The target, an AcrR family transcriptional regulator from Streptomyces: MSSSVQRKRIRKDPAARRAEIVDAAAAVALTEGLECVTLRRVAEDLAVRPGLISHYFPSAEGLVAEAFGSAATGELDRLLPARPPEDAPSRHLARFLARTSGEEYDVISRLWINARHLSRYRPVLRDRVALQESAWRGRLETLVRDGVDTGEFVTDDPVAATVQILVVLDGLGAHANTATPERPAAVLRMPITTAERELGLPPGTLDRTTG

The starting design, a 73-residue minibinder: MSLFDDDEDLDDPEYERLIDLIADLLDAVPEYQRQGYSPEQIYEIIKKKLKKQGFKKKDLKKFLAYLRVNLGI

Folding the sequences together gives this model.
Amino acid sequence: MSSSVQRKRIRKDPAARRAEIVDAAAAVALTEGLECVTLRRVAEDLAVRPGLISHYFPSAEGLVAEAFGSAATGELDRLLPARPPEDAPSRHLARFLARTSGEEYDVISRLWINARHLSRYRPVLRDRVALQESAWRGRLETLVRDGVDTGEFVTDDPVAATVQILVVLDGLGAHANTATPERPAAVLRMPITTAERELGLPPGTLDRTTG
Amino acid sequence: MSLFDDDEDLDDPEYERLIDLIADLLDAVPEYQRQGYSPEQIYEIIKKKLKKQGFKKKDLKKFLAYLRVNLGI
């Protein structure tokens, strides 16, 4: 009888462990807010000691910025994935706008409100917010330019059209996250009506998400 | 720059207590920034807190160098 239990230490790939930490932090950011993303909280959620987290993320500010960036990128990819070549630009845009009109998008908008507020005094987060703003603008602008190239969209200024759509979405998201928002139907439709106007589309074009 | 690349430090219970404490102190940095403290002021506040804990001088020096990198000073 000589059974010895040898404790095996399984060392994760450093990149995989770092991604695990960012994923846990992003989950906290989406459910509770960026202020709740701390080295200790992520360590608790992963059942590891805080020192492990600080090894990969020397500052809570860096972890918060990565959590925001991961969450914002994940939502961008979900809401506005790369357009398949067989999809019409207007159809792809209509699907994007439809995804921005529900309770799920209110959560995303809350994340952005939170990040923009904290950016006032958290410079690493502020830089990451600027990068994510550029990424979201760039993804939508690519779609707008695709539609111009195919002749489906008509605009003198693709950048301005893109920014106007995003500003309307930001404003609606901010209103949806107040205590008891009540808004006229015409206001709720502003993302669609703004995009149709700025892109030269017949009214009702962006109401259709299938086909 | 990381001061925690040495795995043998991770097996020392006193060192583990120190890295857990520094994680807590780093978690407090955003609130000091919100209050308008400069990086140098934040460094001095955290340095005072660490010195009160009675860690070995070499370990304290290591963590204070780490903190300077973290704060950009």

The site on the target ran from Arg49 to Leu63, with flanking patches around Pro14, Arg40 and Pro123. It offered several arginines, aromatic rings and prolines. All structures and binding effects described here were inferred by computation, and none was measured.

## Mutant 1: two charges on helix 2

Asp27Met + Arg34Val swapped two charged binder residues for hydrophobic ones. The starting design had no reliable placement on the target, so its contacts were unknown. Predicted recognition of the target was poorer than in the start, which remained the running best. The mutant had no clear pose to explain why.

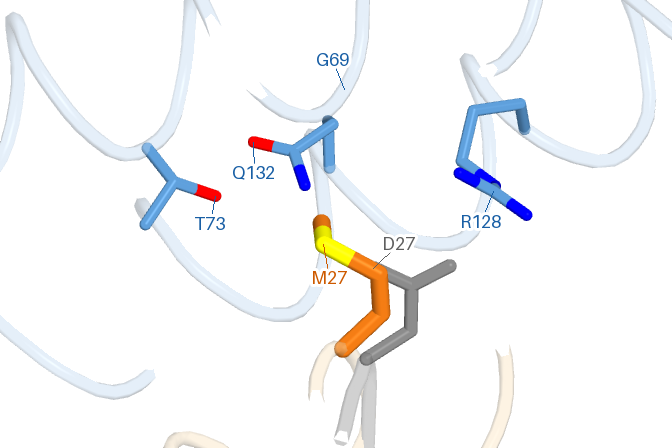
Asp27Met near target Thr73, Arg128 and Gln132, with the old binder laid onto the new pose (old side chain gray, new one orange, target residues blue). Each close-up shows one of several predicted models, with close polar atoms joined by dashes; a bond that most other predictions lack is treated as absent in the text.

## Mutant 2: positions 2 and 24

Ser2Leu + Asp24Gln added a hydrophobic side chain to the binder's opening loop and removed a charge from helix 2. This was a loss for modelled binding, again with no settled interface to interpret.

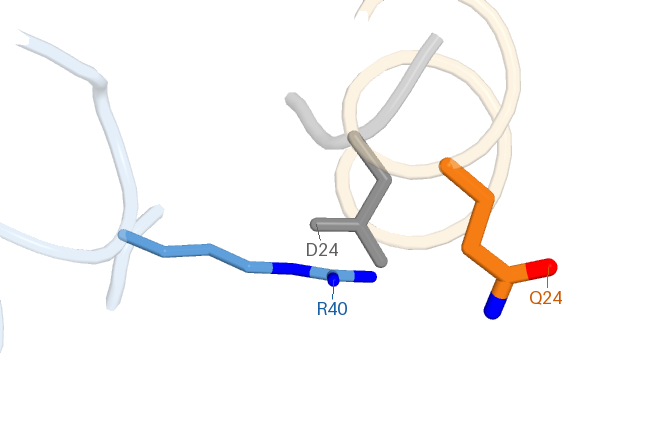
Asp24Gln beside target Arg40.

## Mutant 3: neighboring aspartates

Asp20Glu + Asp24Pro changed two acids a turn apart on helix 2. Predicted affinity went down, and the pose stayed uncertain. Proline lacks the backbone NH needed for helical hydrogen bonding and may have disturbed the helix.

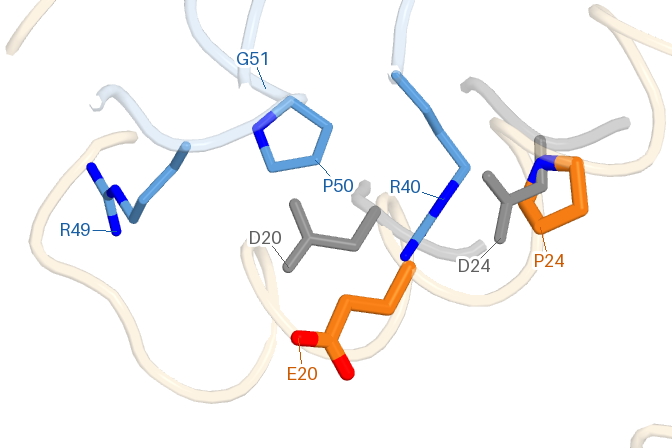
Asp20Glu + Asp24Pro near target Arg40, Arg49, Pro50 and Gly51.

## Mutant 4: moving an arginine

Arg34Ala + Tyr66Arg removed an arginine from helix 2 and put one on helix 4. Computed recognition was about equal to that of the running best. No definite pose emerged, and the start was retained.

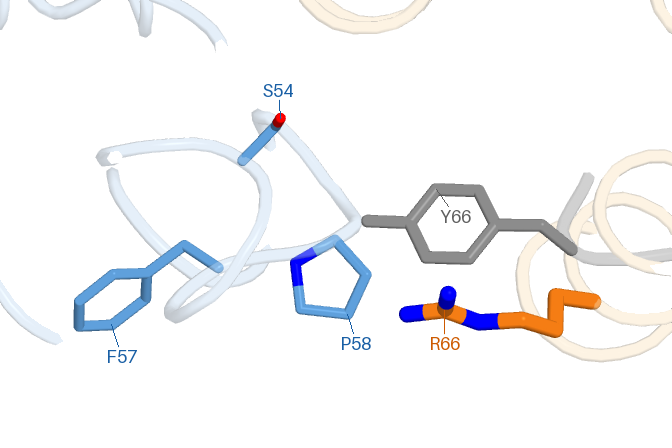
Tyr66Arg near target Ser54, Phe57 and Pro58.

## Mutant 5: the opening loop

Phe4Gln exchanged an aromatic ring in the binder's loop for a polar amide. It came out as a predicted loss for binding, with no trustworthy contacts to account for it.

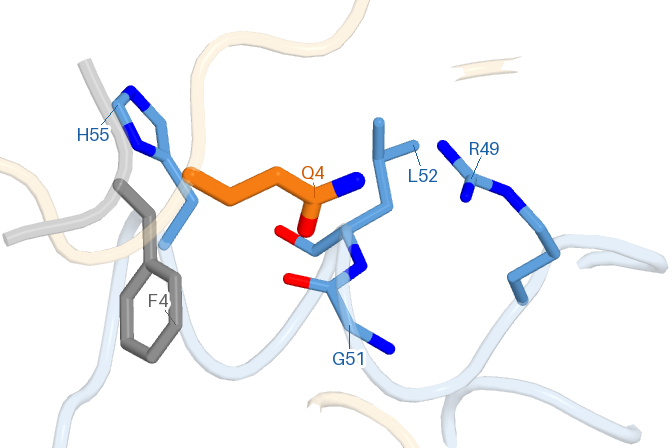
Phe4Gln near target Arg49, Leu52 and His55.

## Mutant 6: two tryptophans

Ala23Trp + Arg34Trp + Asn70Thr put two bulky side chains on helix 2 and a branched one on helix 4. Expected affinity fell. With the placement still unresolved, no single substitution could be blamed.

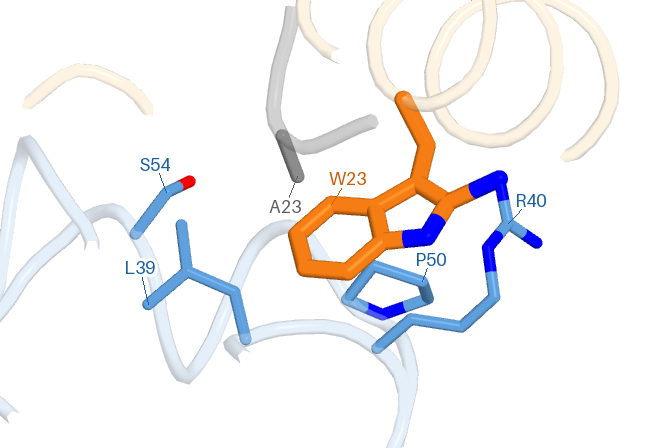
Ala23Trp among target Leu39, Arg40, Pro50 and Ser54.

## Mutant 7: glycine at 26

Leu26Gly removed a helix 2 side chain that had no established contacts. Predicted recognition improved greatly, and this became the running best.

The binder now had a defined pose, with the Gly26 backbone hydrogen-bonded to the backbone of target Ala60. Glycine usually costs a helix some stability, but here it probably allowed a close approach that leucine had blocked.

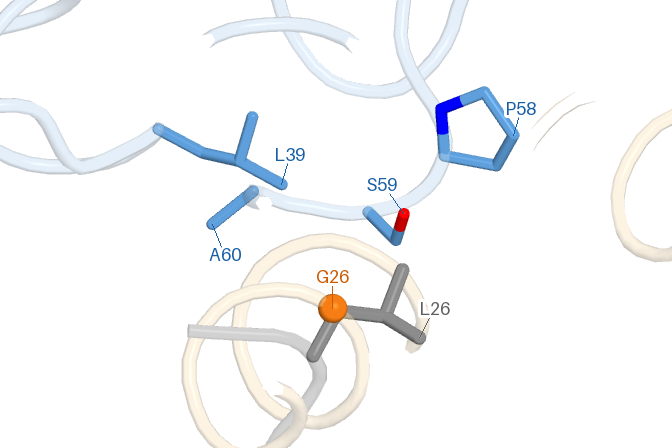
Leu26Gly near target Leu39, Pro58, Ser59 and Ala60.

## Mutant 8: a ring on helix 4

Tyr66Trp replaced a tyrosine that lay against target Tyr56 and Pro58 and hydrogen-bonded to the Tyr56 backbone. This was a large loss for modelled binding. The binder could no longer be placed reliably, perhaps because the larger indole did not fit so close to the target.

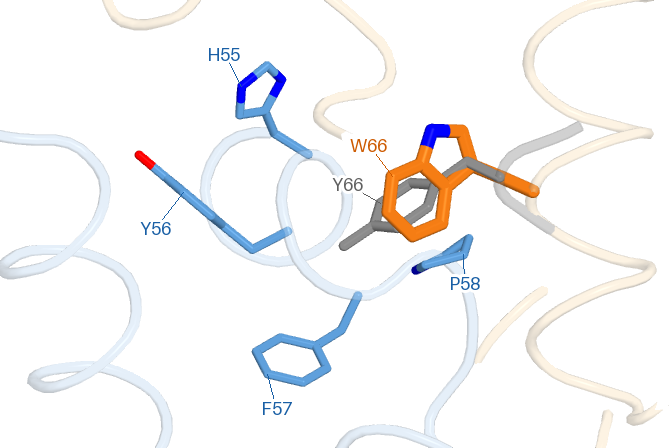
Tyr66Trp beside target His55, Tyr56, Phe57 and Pro58.

## Mutant 9: three parts of the interface

Next came Asp5Pro + Gln33Phe + Tyr66Arg. In the loop, Asp5 had grazed target Pro14 and His55. On helix 2, Gln33 had hydrogen-bonded to target Glu61 and leaned on it and Arg122, while Tyr66 held the contacts just described. Predicted affinity went up, and all three substitutions were carried forward.

Pro5 nestled against target His55 and Tyr56, and Phe33 lay across target Glu61, Arg122 and Pro123. Arg66 hydrogen-bonded to the backbone of target His55 and Tyr56 while still touching Pro58. Binder Asp7 also gained a hydrogen bond to target Tyr56, and binder Val29 reached Glu61. Broader packing and added hydrogen bonds plausibly helped, though the credit could not be divided.

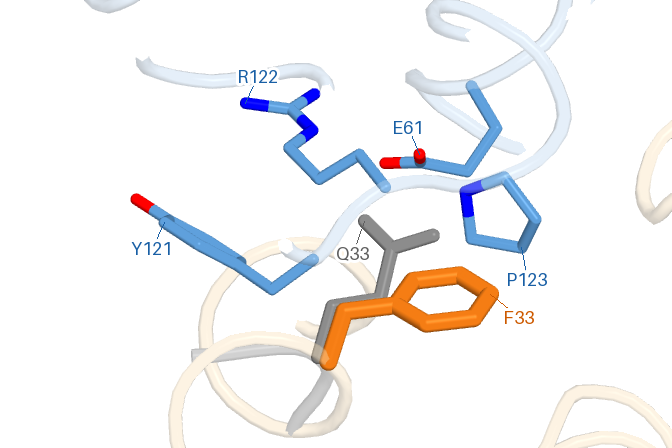
Gln33Phe near target Glu61, Tyr121, Arg122 and Pro123.

## Mutant 10: a longer acid

Asp11Glu lengthened a helix 1 residue that formed a salt bridge with target Arg11. Predicted recognition roughly matched the running best, so Asp11 stayed. Glu11 made no lasting contact, suggesting that the bridge contributed little.

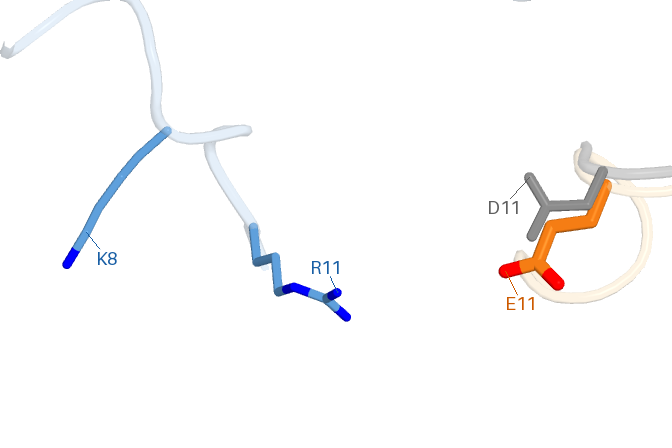
Asp11Glu near target Lys8 and Arg11.

## Mutant 11: around target Pro58

Ile22Gly + Phe63Tyr changed residues on helices 2 and 4 that both rested on target Pro58, with Ile22 also touching target Ser54. The pair was a gain for computed binding and became the running best.

Gly22 only brushed those target residues, whereas Tyr63 packed against both, and binder Val29 lost its contact with Glu61. Removing the isoleucine may have made room for the tyrosine, but neither change was tested alone.

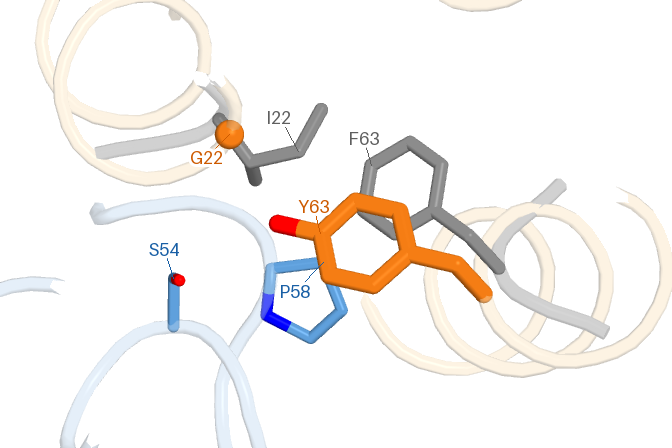
Ile22Gly + Phe63Tyr beside target Ser54 and Pro58.

## Mutant 12: positions 6, 23 and 63

Before Asp6Arg + Ala23Trp + Tyr63Gln, Asp6 had skimmed target His55, Ala23 had sat on target Pro50, and Tyr63 on target Ser54 and Pro58. Predicted affinity dropped sharply.

Arg6 made a backbone hydrogen bond to His55, Trp23 lay against target Leu39 and Arg40 instead of Pro50, and Gln63 scarcely reached Pro58. Binder Phe4 lost target Ala15 and Arg18, and binder Asp7 lost its bond to Arg11. The tryptophan's bulk may have shifted the binder, which would also fit mutant 6.

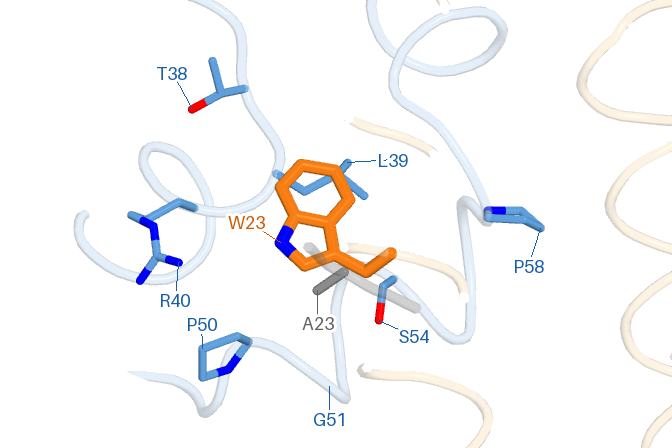
Ala23Trp among target Thr38, Leu39, Arg40 and Pro50.

## Mutant 13: positions 16, 63 and 66

Glu16Tyr + Tyr63Val + Arg66Ser altered the salt-bridge partner of target Arg49 and two residues touching target Pro58, of which Arg66 also bonded to the His55 backbone. Modelled recognition was about level with the running best, which was kept.

Tyr16 lay against target Arg49 and Gly51, Val63 made no steady contact, and Ser66 hardly met Pro58. Binder Phe4 lost its packing, while Asp7 picked up target Pro14. Either the new contacts offset the losses, or the lost ones mattered little.

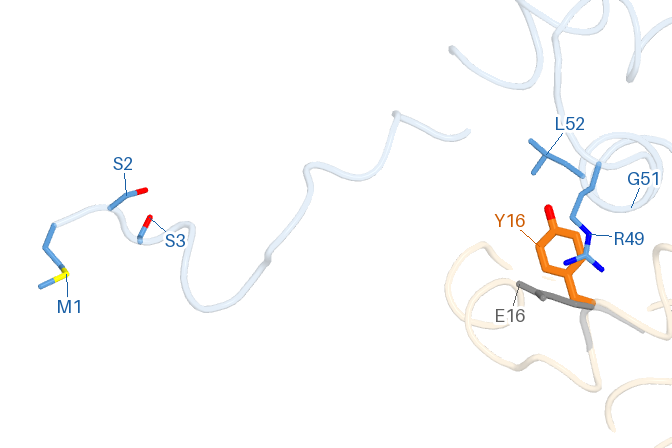
Glu16Tyr near target Arg49, Gly51 and Leu52.

## Mutant 14: positions 30, 66 and 70

Pro30Trp + Arg66Thr + Asn70Leu again replaced Arg66, along with two other interface residues. Pro30 had rested on target Ala60 and Arg122. Asn70 had touched target Pro58 and Ser59 and hydrogen-bonded to Ser59 and the Gly62 backbone. The result was a heavy loss for predicted binding.

No dependable pose remained. Leucine cannot make asparagine's side-chain hydrogen bonds, and tryptophan needs far more room than proline, so either could have contributed, as could the threonine.

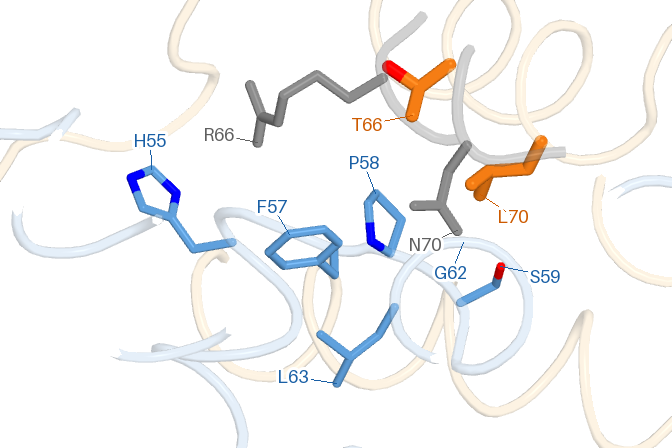
Arg66Thr + Asn70Leu near target His55, Pro58, Ser59 and Gly62, with the mutant laid onto the earlier design's pose.

## Mutant 15: positions 16, 34 and 63

In Glu16Asp + Arg34Tyr + Tyr63Val, the outgoing residues had contacted target Arg49, Tyr121, and the Ser54 and Pro58 pair, respectively. Expected affinity was essentially flat, and nothing was carried forward.

Asp16 kept the salt bridge, Tyr34 kept the Tyr121 packing, and Val63 again made no steady contact. Elsewhere the binder let go of target Arg11 but gained contacts with target Ser54, Glu61 and Tyr121. Positions 16 and 34 appeared able to do their jobs with other side chains.

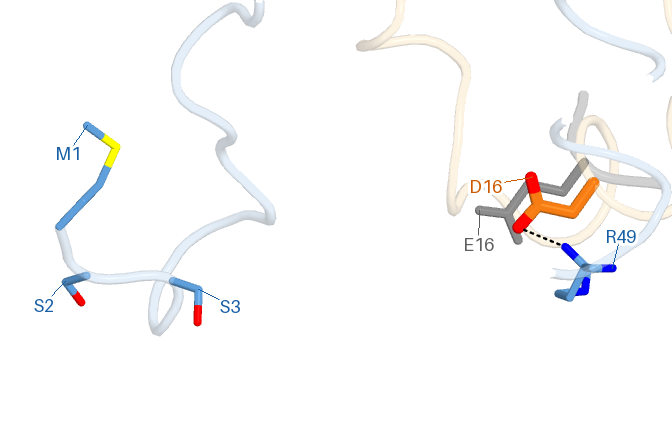
Glu16Asp near target Arg49, Met1, Ser2 and Ser3.

## Mutant 16: two arginines and an amide

Before Phe4Gln + Ala23Arg + Asp27Arg, Phe4 had covered target Pro14, Ala15 and Arg18, and Ala23 had met target Pro50. Asp27 had touched target Thr38 and Leu39 and hydrogen-bonded to the backbone of Leu39 and Arg40. Predicted recognition was far poorer than in the running best.

The pose became uncertain. Arginine cannot accept hydrogen bonds as a carboxylate does, and the new positive charges may have been repelled by target Arg40 and Arg49. Phe4Gln had also been unfavorable alone in the starting design.

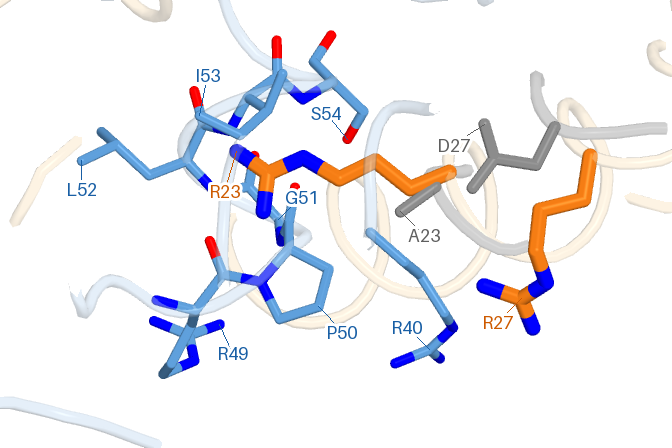
Ala23Arg + Asp27Arg near target Arg40, Arg49 and Pro50, with the mutant laid onto the earlier design's pose.

## Mutant 17: around target His55

Pro5Ile + Asp6Gln + Tyr15Met changed three neighbors of target His55. Pro5 had packed against it and Tyr56, Asp6 had grazed it, and Tyr15 on helix 2 had supplied both packing and a hydrogen bond. This was a major loss for computed binding.

Ile5 held His55 through packing and a backbone hydrogen bond but lost Tyr56. Gln6 made only glancing contacts and Met15 no steady ones. Binder Asp7 lost its bond to His55, and Phe4 left target Arg18. Dismantling the group around the histidine was a likely cause.

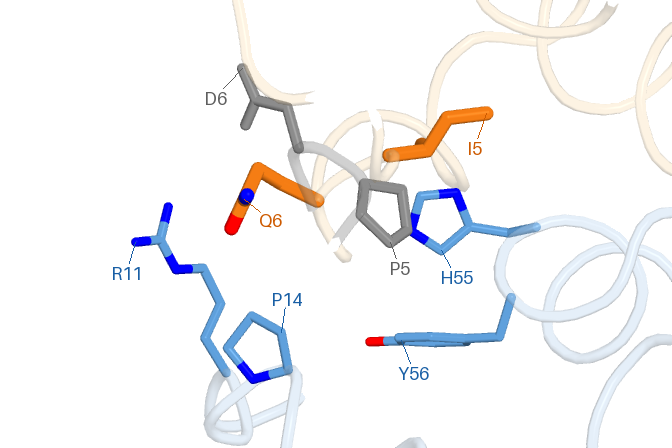
Pro5Ile + Asp6Gln near target Arg11, Pro14, His55 and Tyr56.

## Mutant 18: positions 5, 34 and 71

Pro5Asn + Arg34Met + Leu71Phe replaced that same proline, the arginine on target Tyr121, and a helix 4 leucine that skimmed target Ser59 and Val124. Predicted affinity declined, leaving the running best in place.

Met34 kept Tyr121 and Phe71 leaned on Ser59, but Asn5 made no stable contact. Binder Phe4 and Asn70 also lost packing, despite new hydrogen bonds elsewhere to target Ser54. Proline's rigidity may have been holding the loop in position.

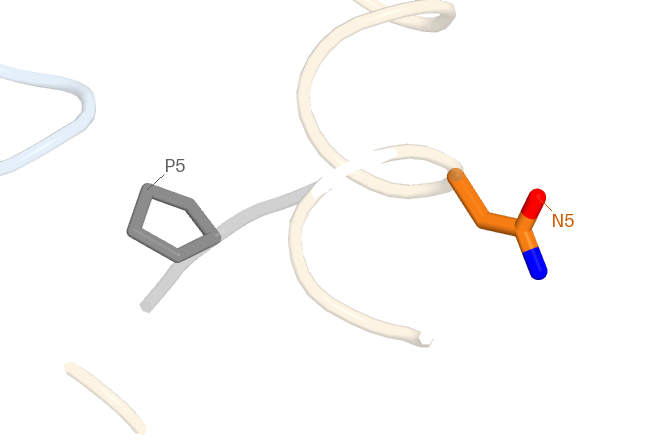
Pro5Asn, with the old binder laid onto the new pose and no target residue close enough to draw.

## What this target wanted

The overall best was mutant 11, which carried Asp5Pro + Ile22Gly + Leu26Gly + Gln33Phe + Phe63Tyr + Tyr66Arg. It had a well-defined modelled interface and was predicted to bind far better than the start.

Its sequence: MSLFPDDEDLDDPEYERLIDLGADLGDAVPEYFRQGYSPEQIYEIIKKKLKKQGFKKKDLKKYLARLRVNLGI

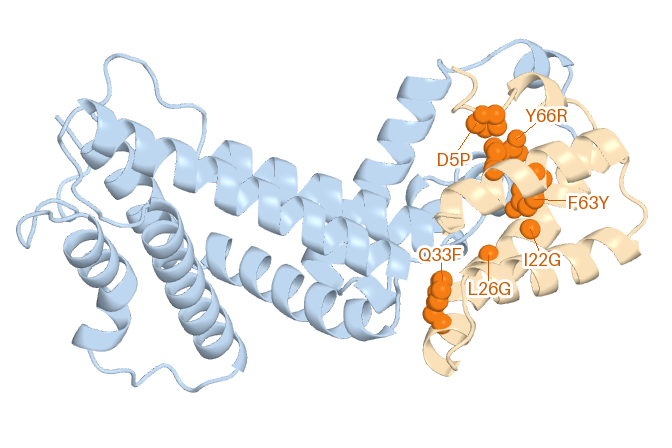
The whole final complex, with the target pale blue, the binder pale orange and side chains that differ from the start as orange spheres.

Above all, the predictions favored glycine at binder position 26, where backbone met backbone at target Ala60. This was the only gain traced to a single substitution. Along the same helix, evidence from combined changes favored a small Ala23 against target Pro50, an acidic Asp27 at the backbone of target Leu39 and Arg40, a compact Pro30, and an aromatic Phe33 reaching target Pro123. Binder acids at 16, 20 and 24 paired with target Arg49 and Arg40.

Around target His55 and Tyr56, the models preferred a rigid Pro5, with Asp7 and Tyr15 as hydrogen-bonding partners. The target's Pro58 loop was met by binder Tyr63, Arg66 and the amide of Asn70. Binder positions 11, 16 and 34 looked more forgiving, and 63 and 66 accepted smaller residues in some combinations.

The predictions argued against tryptophan at 66. With less certainty, because the changes came in groups, they also discouraged bulk at 23 or 30, positive charge at 23 or 27, and giving up Pro5 or the hydrogen bonds of Tyr15 and Asn70.